The starting design was an antibody Fv modelled against an Asp23/Gls24 family envelope stress response protein from Mogibacterium.

Target sequence: MATMSKNEYGVISVAGSAITRMIVDNLLFFEDTLLPCNRKGKLLRKGIFTGNHELGNSVEIREKSEGIHVDIFAVAAVHGTLVGASQQLFNMVEEDFGVLCLEKPAEIRMNIMGFLPEGGKQPVGRKYTLRRRNVREKE

Starting design: VH: QITLKESGPTLVKPTQTLTLTCTFSGFSLSTKGVLDSWIRQPPGKALEWLASIRSNGKSYNNPSLKSRLTVTKDTSKNQVVLTMTNMDPVDTATYYCARLVRYENPETNDDVWGQGTLVTVSS VL: DIQMTQSPSSLSTSVGDRVTITCRASQGITNLLAWYQQKPGKAPKLLIYAASNLASGVASRFSGSGSGTDFTFTISSLQPEDVATYFCQQKASRRLTFGQGTKLEIK

Structure prediction before any mutation:
């Protein structure tokens, strides 16, 4: 069980798993429009019994000098909604960082790995990235 | 044509449980890209969001009312049901159900609201 | 919660006048803001979504602008049927919140 922490560097590994879980929960809010996938575009399913870490593969967190960078991976199920959904998802992620008493991520990226046509099994179409940057000014 | 209609008691005594039903006509509760919600408005005051439920049945409640609210979906009856426990006179309001536009669905750019039902909480 | 603060709380003006109402969010919400019109005894009606887009069937005299925390709603030329209360709503989080409303009247 992850414990909330204010330590900028010494507790990241514990906060990392908690952050990943919160972001996955936010992504699942959009489950009917954004389908979680891994960085290769393989759709992820819940329901794996013990040790279910597959949904966590839709989120990658990296700590850099300017702050935390978040990558989220999904396949689009509904054409034309991606910008709105991504913006709402980014707002929800930033809100959750605030609840954890963390500064906003320096960057959040929504990596769209394609579009899943009706009845299709493989994503098709262009891959692209939507991003939000919150670059911290030098102190 | 899409309509929503609220039904349930209009007078409730303090401490009682309120159950309101929103019945949908003209579309399916399986519709994606929308957020089916309960919203109330005390007389002369601002609207207050109570709860929402997605096509998959997952619900989200206003945390200020947290344990008092339950929202469920009955797809066989095309209904969304709100249950609110421990009613108090301050909960007197017009209660609306609504299907709200979500920004991730640009093809749905118009809300659908019920007419609302006034629920008075008094002894 | 994201608090929405509207200004003014009421406004009285003449037919044909330009009306401006503002809404401020307590934190950034990008463009995830809607404007509603509510007449007495009626359910709210969506006018503007995503800060600046007209909802279906809404007259072109209504418009919205803004991003981040500061948003503006405008009626370019007030008509008698526009007498109503107007309010904003953010959709940036799972916890939807509404502005307190602006009551618009004709002098």
């Amino acid at each position: 069980m992850a414990t909330m922490s204010k330590n900028e560097y010494g507790v990241i590994s514990v906060a990392g798993s908690a952050i990943t879980r919160m972001i996955v929960d936010n992504l699942l809010f959009f489950e009917d429009t954004l389908l979680p996938c891994n960085r290769k575009g393989k759709l992820l399913r819940k329901g794996i019994f013990t040790g279910n870490h597959e949904l966590g593969n839709s989120v990658e967190i990296r700590e850099k000098s300017e702050g935390i960078h978040v990558d989220i991976f999904a396949v689009a199920a509904v054409h034309g909604t991606l910008v709105g959904a991504s913006q709402q998802l980014f707002n929800m992620v930033e809100e959750d960082f605030g609840v954890l008493c963390l500064e906003k991520p320096a960057e959040i990226r929504m990596n769209i790995m394609g579009f899943l046509p009706e009845g299709g099994k493989q994503p098709v179409g262009r891959k692209y990235t939507l991003r939000r940057r919150n670059v911290r000014e030098k102190e | 044509q899409i309509t929503l209609k609220e039904s349930g008691p209009t007078l409730v005594k303090p401490t009682q449980t309120l159950t309101l039903t929103c019945t949908f006509s003209g579309f399916s509760l399986s519709t994606k890209g929308v957020l089916d919600s309960w919203i109330r408005q005390p007389p002369g005051k601002a609207l207050e969001w109570l709860a929402s439920i997605r096509s998959n049945g997952k619900s989200y409640n206003n945390p200020s009312l947290k344990s008092r609210l339950t929202v469920t979906k009955d797809t066989s009856k095309n209904q969304v049901v709100l249950t609110m426990t421990n009613m108090d006179p301050v909960d007197t309001a017009t209660y609306y159900c609504a299907r709200l536009v979500r920004y991730e669905n640009p093809e749905t750019n118009d809300d659908v609201w019920g007419q609302g039902t006034l629920v008075t909480v008094s002894s | 919660d994201i608090q929405m603060t509207q200004s003014p709380s009421s406004l009285s003006t003449s037919v044909g006048d330009r009306v401006t109402i503002t809404c401020r969010a307590s934190q950034g919400i990008t463009n995830l803001l809607a404007w509603y019109q509510q007449k007495p005894g009626k359910a709210p009606k969506l006018l503007i979504y995503a800060a600046s887009n007209l909802a279906s069937g809404v007259a072109s005299r209504f418009s919205g602008s803004g991003s981040g925390t500061d948003f503006t709603f405008t009626i370019s030329s007030l008509q008698p049927e526009d007498v109503a209360t107007y309010f904003c709503q953010q959709k940036a989080s799972r916890r939807l919140t509404f502005g307190q409303g602006t009551k618009l009247e004709i002098k």

All structures and binding effects described here were computed, not measured. Antibody residues carry H: (heavy) or L: (light) and are numbered sequentially along each chain; target residues have no prefix.

The heavy chain surrounded the helical target residue Phe29 with H:Arg54, H:Tyr60 and H:Arg102, and both arginines formed salt bridges with Asp32. H:Asn105 and H:Pro106 rested on the Gly80–Thr81 loop. The light chain engaged Gln88 and Asn91, while L:Arg94 reached Asn26, Phe29 and Met92.

## Variant 1: H:P106Y

Tyrosine replaced the CDR-H3 proline that lay against Gly80. Predicted affinity was essentially unchanged, and the parent sequence was kept. The tyrosine leaned on Thr81 instead, apparently trading one loop contact for a comparable one.

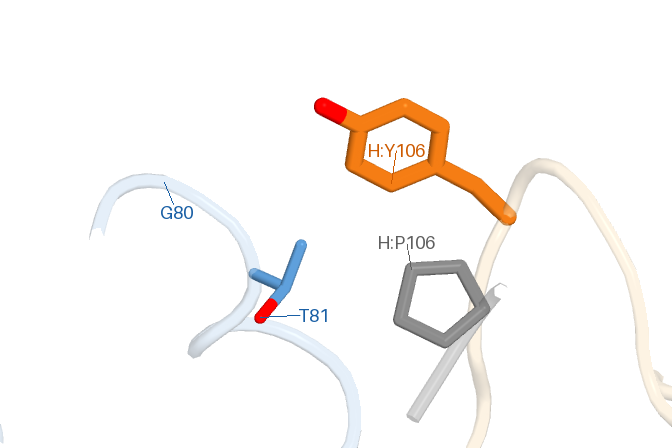
H:P106Y near Gly80 and Thr81, with the old side chain (gray) overlaid on the new (orange) and target residues in blue. These views use one predicted model apiece and draw its polar contacts as dashes; a bond that most other predictions lack is treated as absent in the text.

## Variant 2: H:R54F + H:E104H

In CDR-H2, H:Arg54 packed against Phe29, hydrogen-bonded to its backbone and paired with Asp32; in CDR-H3, H:Glu104 only grazed Thr81 and Gly84. With phenylalanine and histidine in their places, predicted affinity decreased. No reliable binding geometry emerged. Phenylalanine cannot supply arginine's polar interactions, although either mutation could have been responsible.

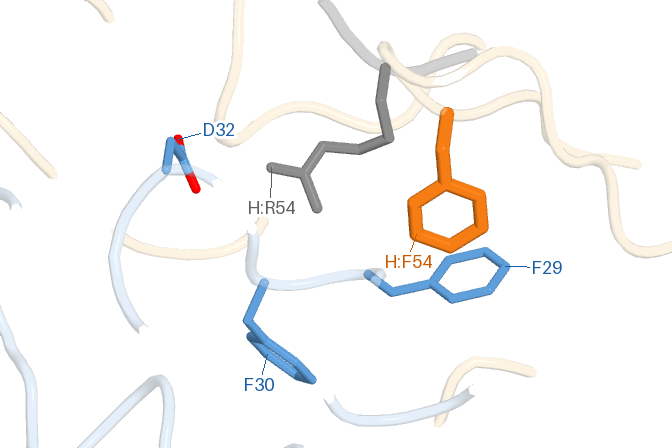
H:R54F beside target Phe29, Phe30 and Asp32.

## Variant 3: H:R54N + H:E104R

The arginine spanning Phe29 and Asp32 became asparagine, and the loosely engaged glutamate became arginine. This variant was expected to be a weaker binder. Its placement was uncertain, so asparagine's shorter reach and the charge reversal both remained possible causes.

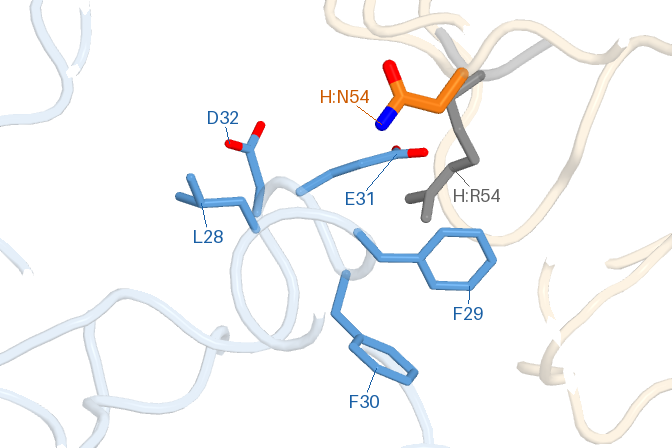
H:R54N alongside the target segment from Leu28 to Asp32.

## Variant 4: L:I29T

L:Ile29 of CDR-L1, in marginal contact with Asn91, was changed to threonine. Predicted affinity decreased, and the complex could not be modelled with confidence. This position commonly supports the loop from within, so a smaller, more polar residue may have unsettled it.

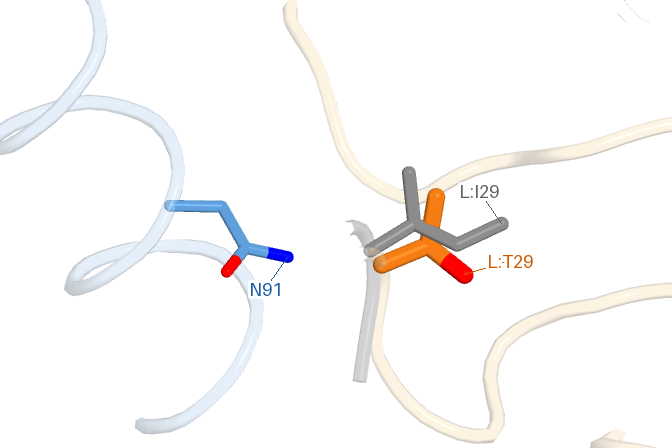
L:I29T near target Asn91.

## Variant 5: L:A92F

Phenylalanine replaced the CDR-L3 alanine that sat against Asn91. The result was expected to bind more weakly. No dependable contacts could be assigned, but the ring may have been too bulky for a site occupied by a methyl group.

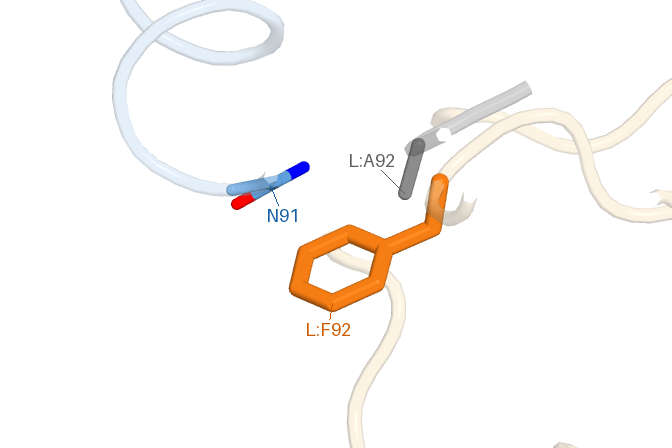
L:A92F next to target Asn91.

## Variant 6: H:E104L + H:N105S

These mutations altered the glutamate near Thr81 and Gly84 and the asparagine resting on Thr81. Together they decreased predicted affinity. The binding mode was unresolved; a poorer fit to the Thr81 loop was plausible, but could not be traced to either mutation.

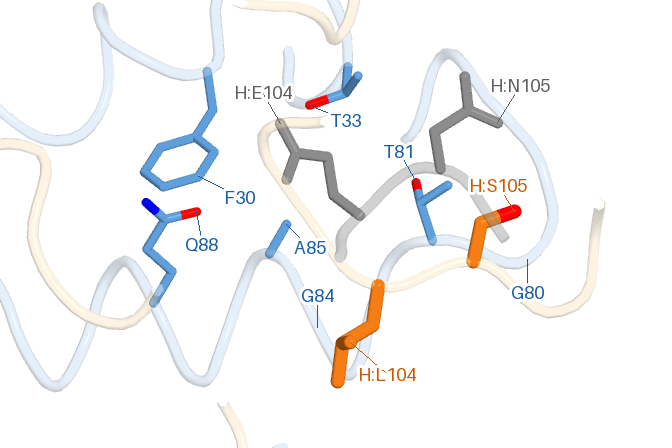
H:E104L + H:N105S superimposed on the parent pose, near target Gly80, Thr81, Gly84 and Gln88.

## Variant 7: H:P106A

The proline contacting Gly80 was reduced to alanine. Predicted affinity fell, leaving the starting design as the parent sequence. The model gave no trustworthy orientation. Because tyrosine had been tolerated, lost contact surface seemed a likelier cause than a strict need for proline.

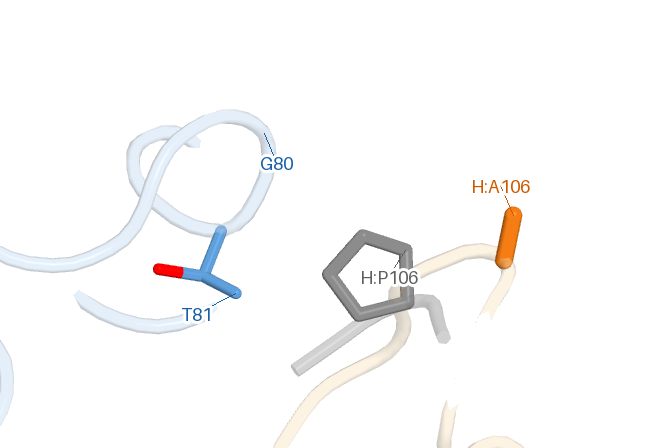
H:P106A superimposed on the parent pose beside target Gly80 and Thr81.

## Variant 8: H:S55E

H:Ser55 of CDR-H2, which brushed Asp32, became glutamate. Predicted affinity increased, and this variant became the parent sequence. The new carboxylate lay near the similarly charged Glu31, normally an unfavorable arrangement, so its contacts did not explain the gain.

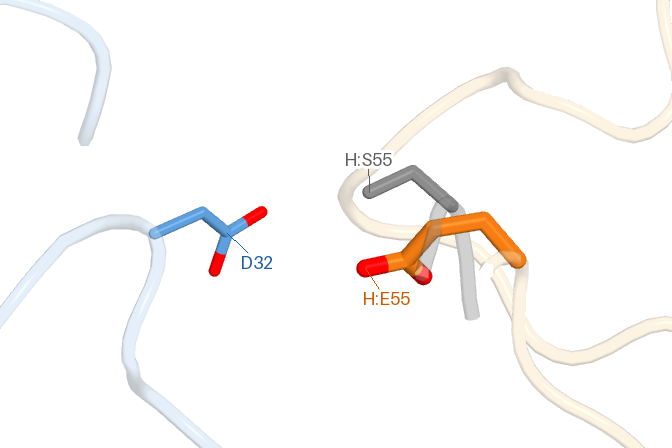
H:S55E near target Asp32.

## Variant 9: H:Y60F + H:R102F

Two residues flanking Phe29 became phenylalanine; in the parent, H:Arg102 also bonded to the Phe29 backbone and paired with Asp32. Predicted affinity increased greatly, and both mutations were carried forward.

The pose shifted. H:Phe102 packed against Phe29 and Gln88 and hydrogen-bonded to Gln88 through its backbone, whereas H:Phe60 had no persistent partner. H:Arg54 exchanged a salt bridge with Glu31 for one with Asp25 and bonded to that residue's backbone, while H:Lys32 paired with Glu31. Aromatic packing at H:102 probably suited this partly nonpolar surface, though neither mutation was tested alone.

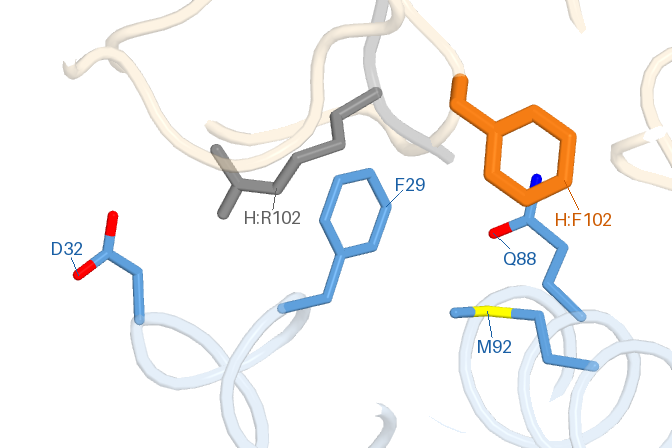
H:R102F among target Phe29, Asp32, Gln88 and Met92.

## Variant 10: H:V101Y + L:S93T + L:R94V

H:Val101 had no stable target contact, L:Ser93 hydrogen-bonded to Glu95, and L:Arg94 engaged Met92 and formed salt bridges with Glu95 and Asp96. Replacing all three left predicted affinity about level, and the parent sequence stood.

H:Tyr101 remained unengaged, L:Thr93 met Asn91, and L:Val94 scarcely reached Met92. The heavy chain lost salt bridges to Asp25 but gained hydrogen bonds to Asn26, Phe29 and Asp32, which may have offset the losses.

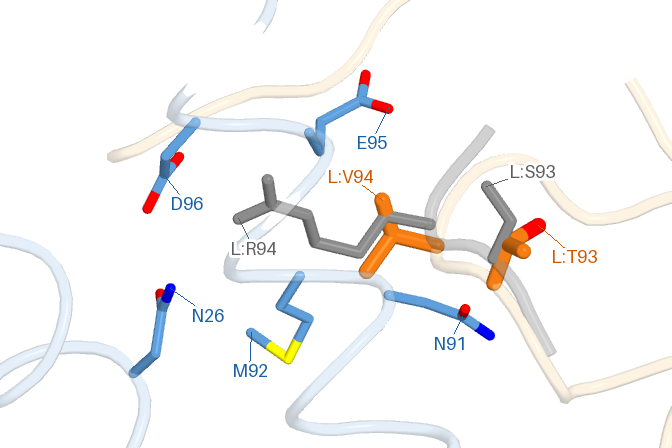
L:S93T + L:R94V with target Asn26, Asn91, Met92, Glu95 and Asp96.

## Variant 11: H:Y103W

Tryptophan replaced the CDR-H3 tyrosine that contacted Phe29 and Phe30 and bonded to the Phe29 backbone. The variant was expected to bind about equally well and was not adopted. The indole touched Phe30, Thr33 and Ala85 and hydrogen-bonded to Thr33, seemingly an even exchange.

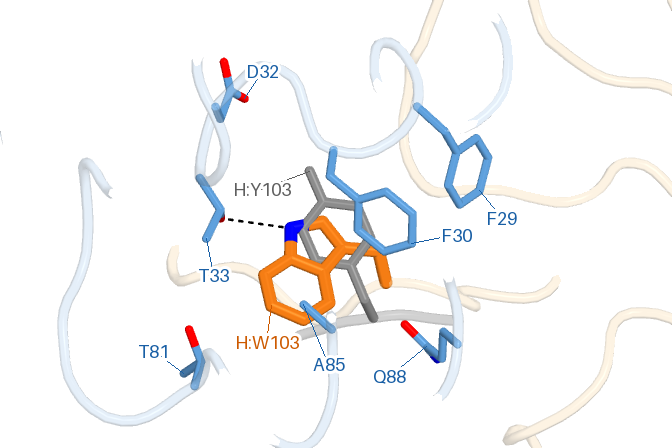
H:Y103W among target Phe29, Phe30, Thr33 and Ala85.

## Variant 12: H:Y103S

The same tyrosine, lying against Phe29 and Phe30, was shortened to serine. This variant was expected to be a stronger binder and became the parent sequence. Serine retained only the Phe30 contact. Relief of crowding was conceivable, but tryptophan had been tolerated, and the contacts offered no clear explanation.

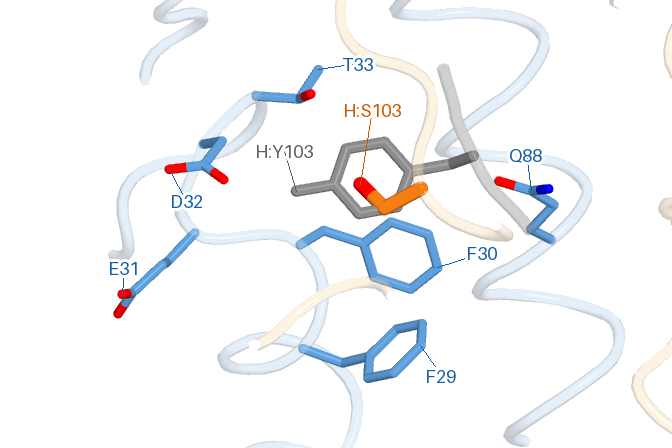
H:Y103S beside target Phe29 through Thr33 and Gln88.

## Variant 13: H:F60Y + H:S103I + L:R94V

In the parent, H:Phe60 lacked a steady partner, H:Ser103 touched Phe30, and L:Arg94 held Met92, Glu95 and Asp96. The three mutations increased predicted affinity and were retained.

H:Ile103 packed against both Phe29 and Phe30, the restored H:Tyr60 met Glu95, and L:Val94 only skimmed Met92 and Glu95. Elsewhere, H:Arg54 gained a hydrogen bond to Asn26, while H:Lys32 lost its salt bridge. A branched aliphatic side chain plausibly suited the two target rings, but its contribution was not isolated.

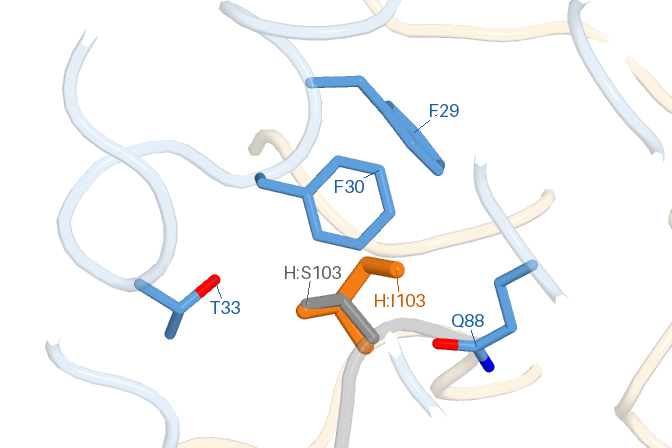
H:S103I with target Phe29, Phe30, Thr33 and Gln88.

## Variant 14: H:R54H + L:I29N

Histidine replaced the arginine that contacted Phe29 and bonded to Asn26 and the Asp25 backbone, and asparagine replaced the isoleucine grazing Gln87. Predicted affinity decreased sharply, so neither was kept.

H:His54 still touched Phe29 but made neither hydrogen bond, and the backbone bond between H:Gly33 and Phe29 disappeared. L:Asn29 remained peripheral. Lost polar anchoring, a disturbed CDR-L1, or both may have been responsible.

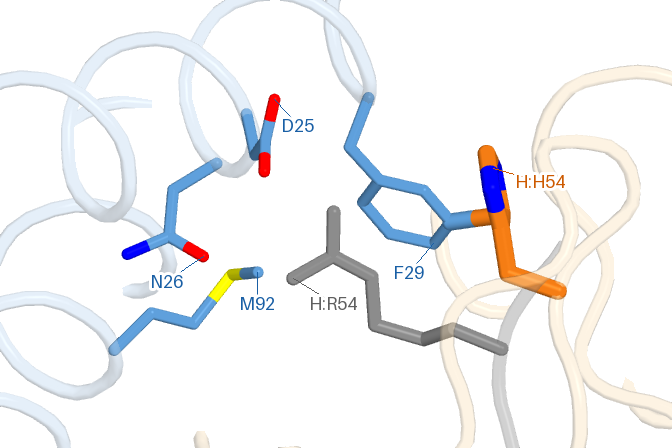
H:R54H near target Asp25, Asn26, Phe29 and Met92.

## Final design and target preferences

Variant 13 ranked highest and was expected to be a much stronger binder than the starting design. It carried H:S55E + H:R102F + H:Y103I + L:R94V.

Final design: VH: QITLKESGPTLVKPTQTLTLTCTFSGFSLSTKGVLDSWIRQPPGKALEWLASIRENGKSYNNPSLKSRLTVTKDTSKNQVVLTMTNMDPVDTATYYCARLVFIENPETNDDVWGQGTLVTVSS VL: DIQMTQSPSSLSTSVGDRVTITCRASQGITNLLAWYQQKPGKAPKLLIYAASNLASGVASRFSGSGSGTDFTFTISSLQPEDVATYFCQQKASVRLTFGQGTKLEIK

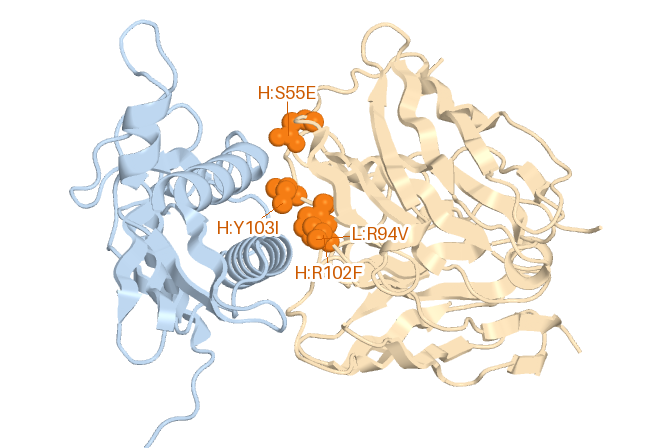
The final complex, with the target in pale blue, the antibody in pale orange and side chains differing from the start as orange spheres.

The predictions favored nonpolar packing around target Phe29 and Phe30, supplied by phenylalanine at H:102 and isoleucine at H:103, where serine also outranked tyrosine. Polar anchors bordered this patch: the long H:Arg54 reached Asp25 and Asn26, and antibody backbone groups bonded to Phe29, Gln87, Gln88 and Asn91. Glutamate was favored at H:55 for unclear reasons, whereas salt bridges to Asp32 and those from L:Arg94 were dispensable in the combinations tested.

The models disfavored a bulky ring at L:92, a polar replacement for L:Ile29 and alanine at H:106. Every variant replacing H:Arg54, H:Glu104 or H:Asn105 also lost predicted affinity, which argued for retaining them, although each was changed only alongside another mutation.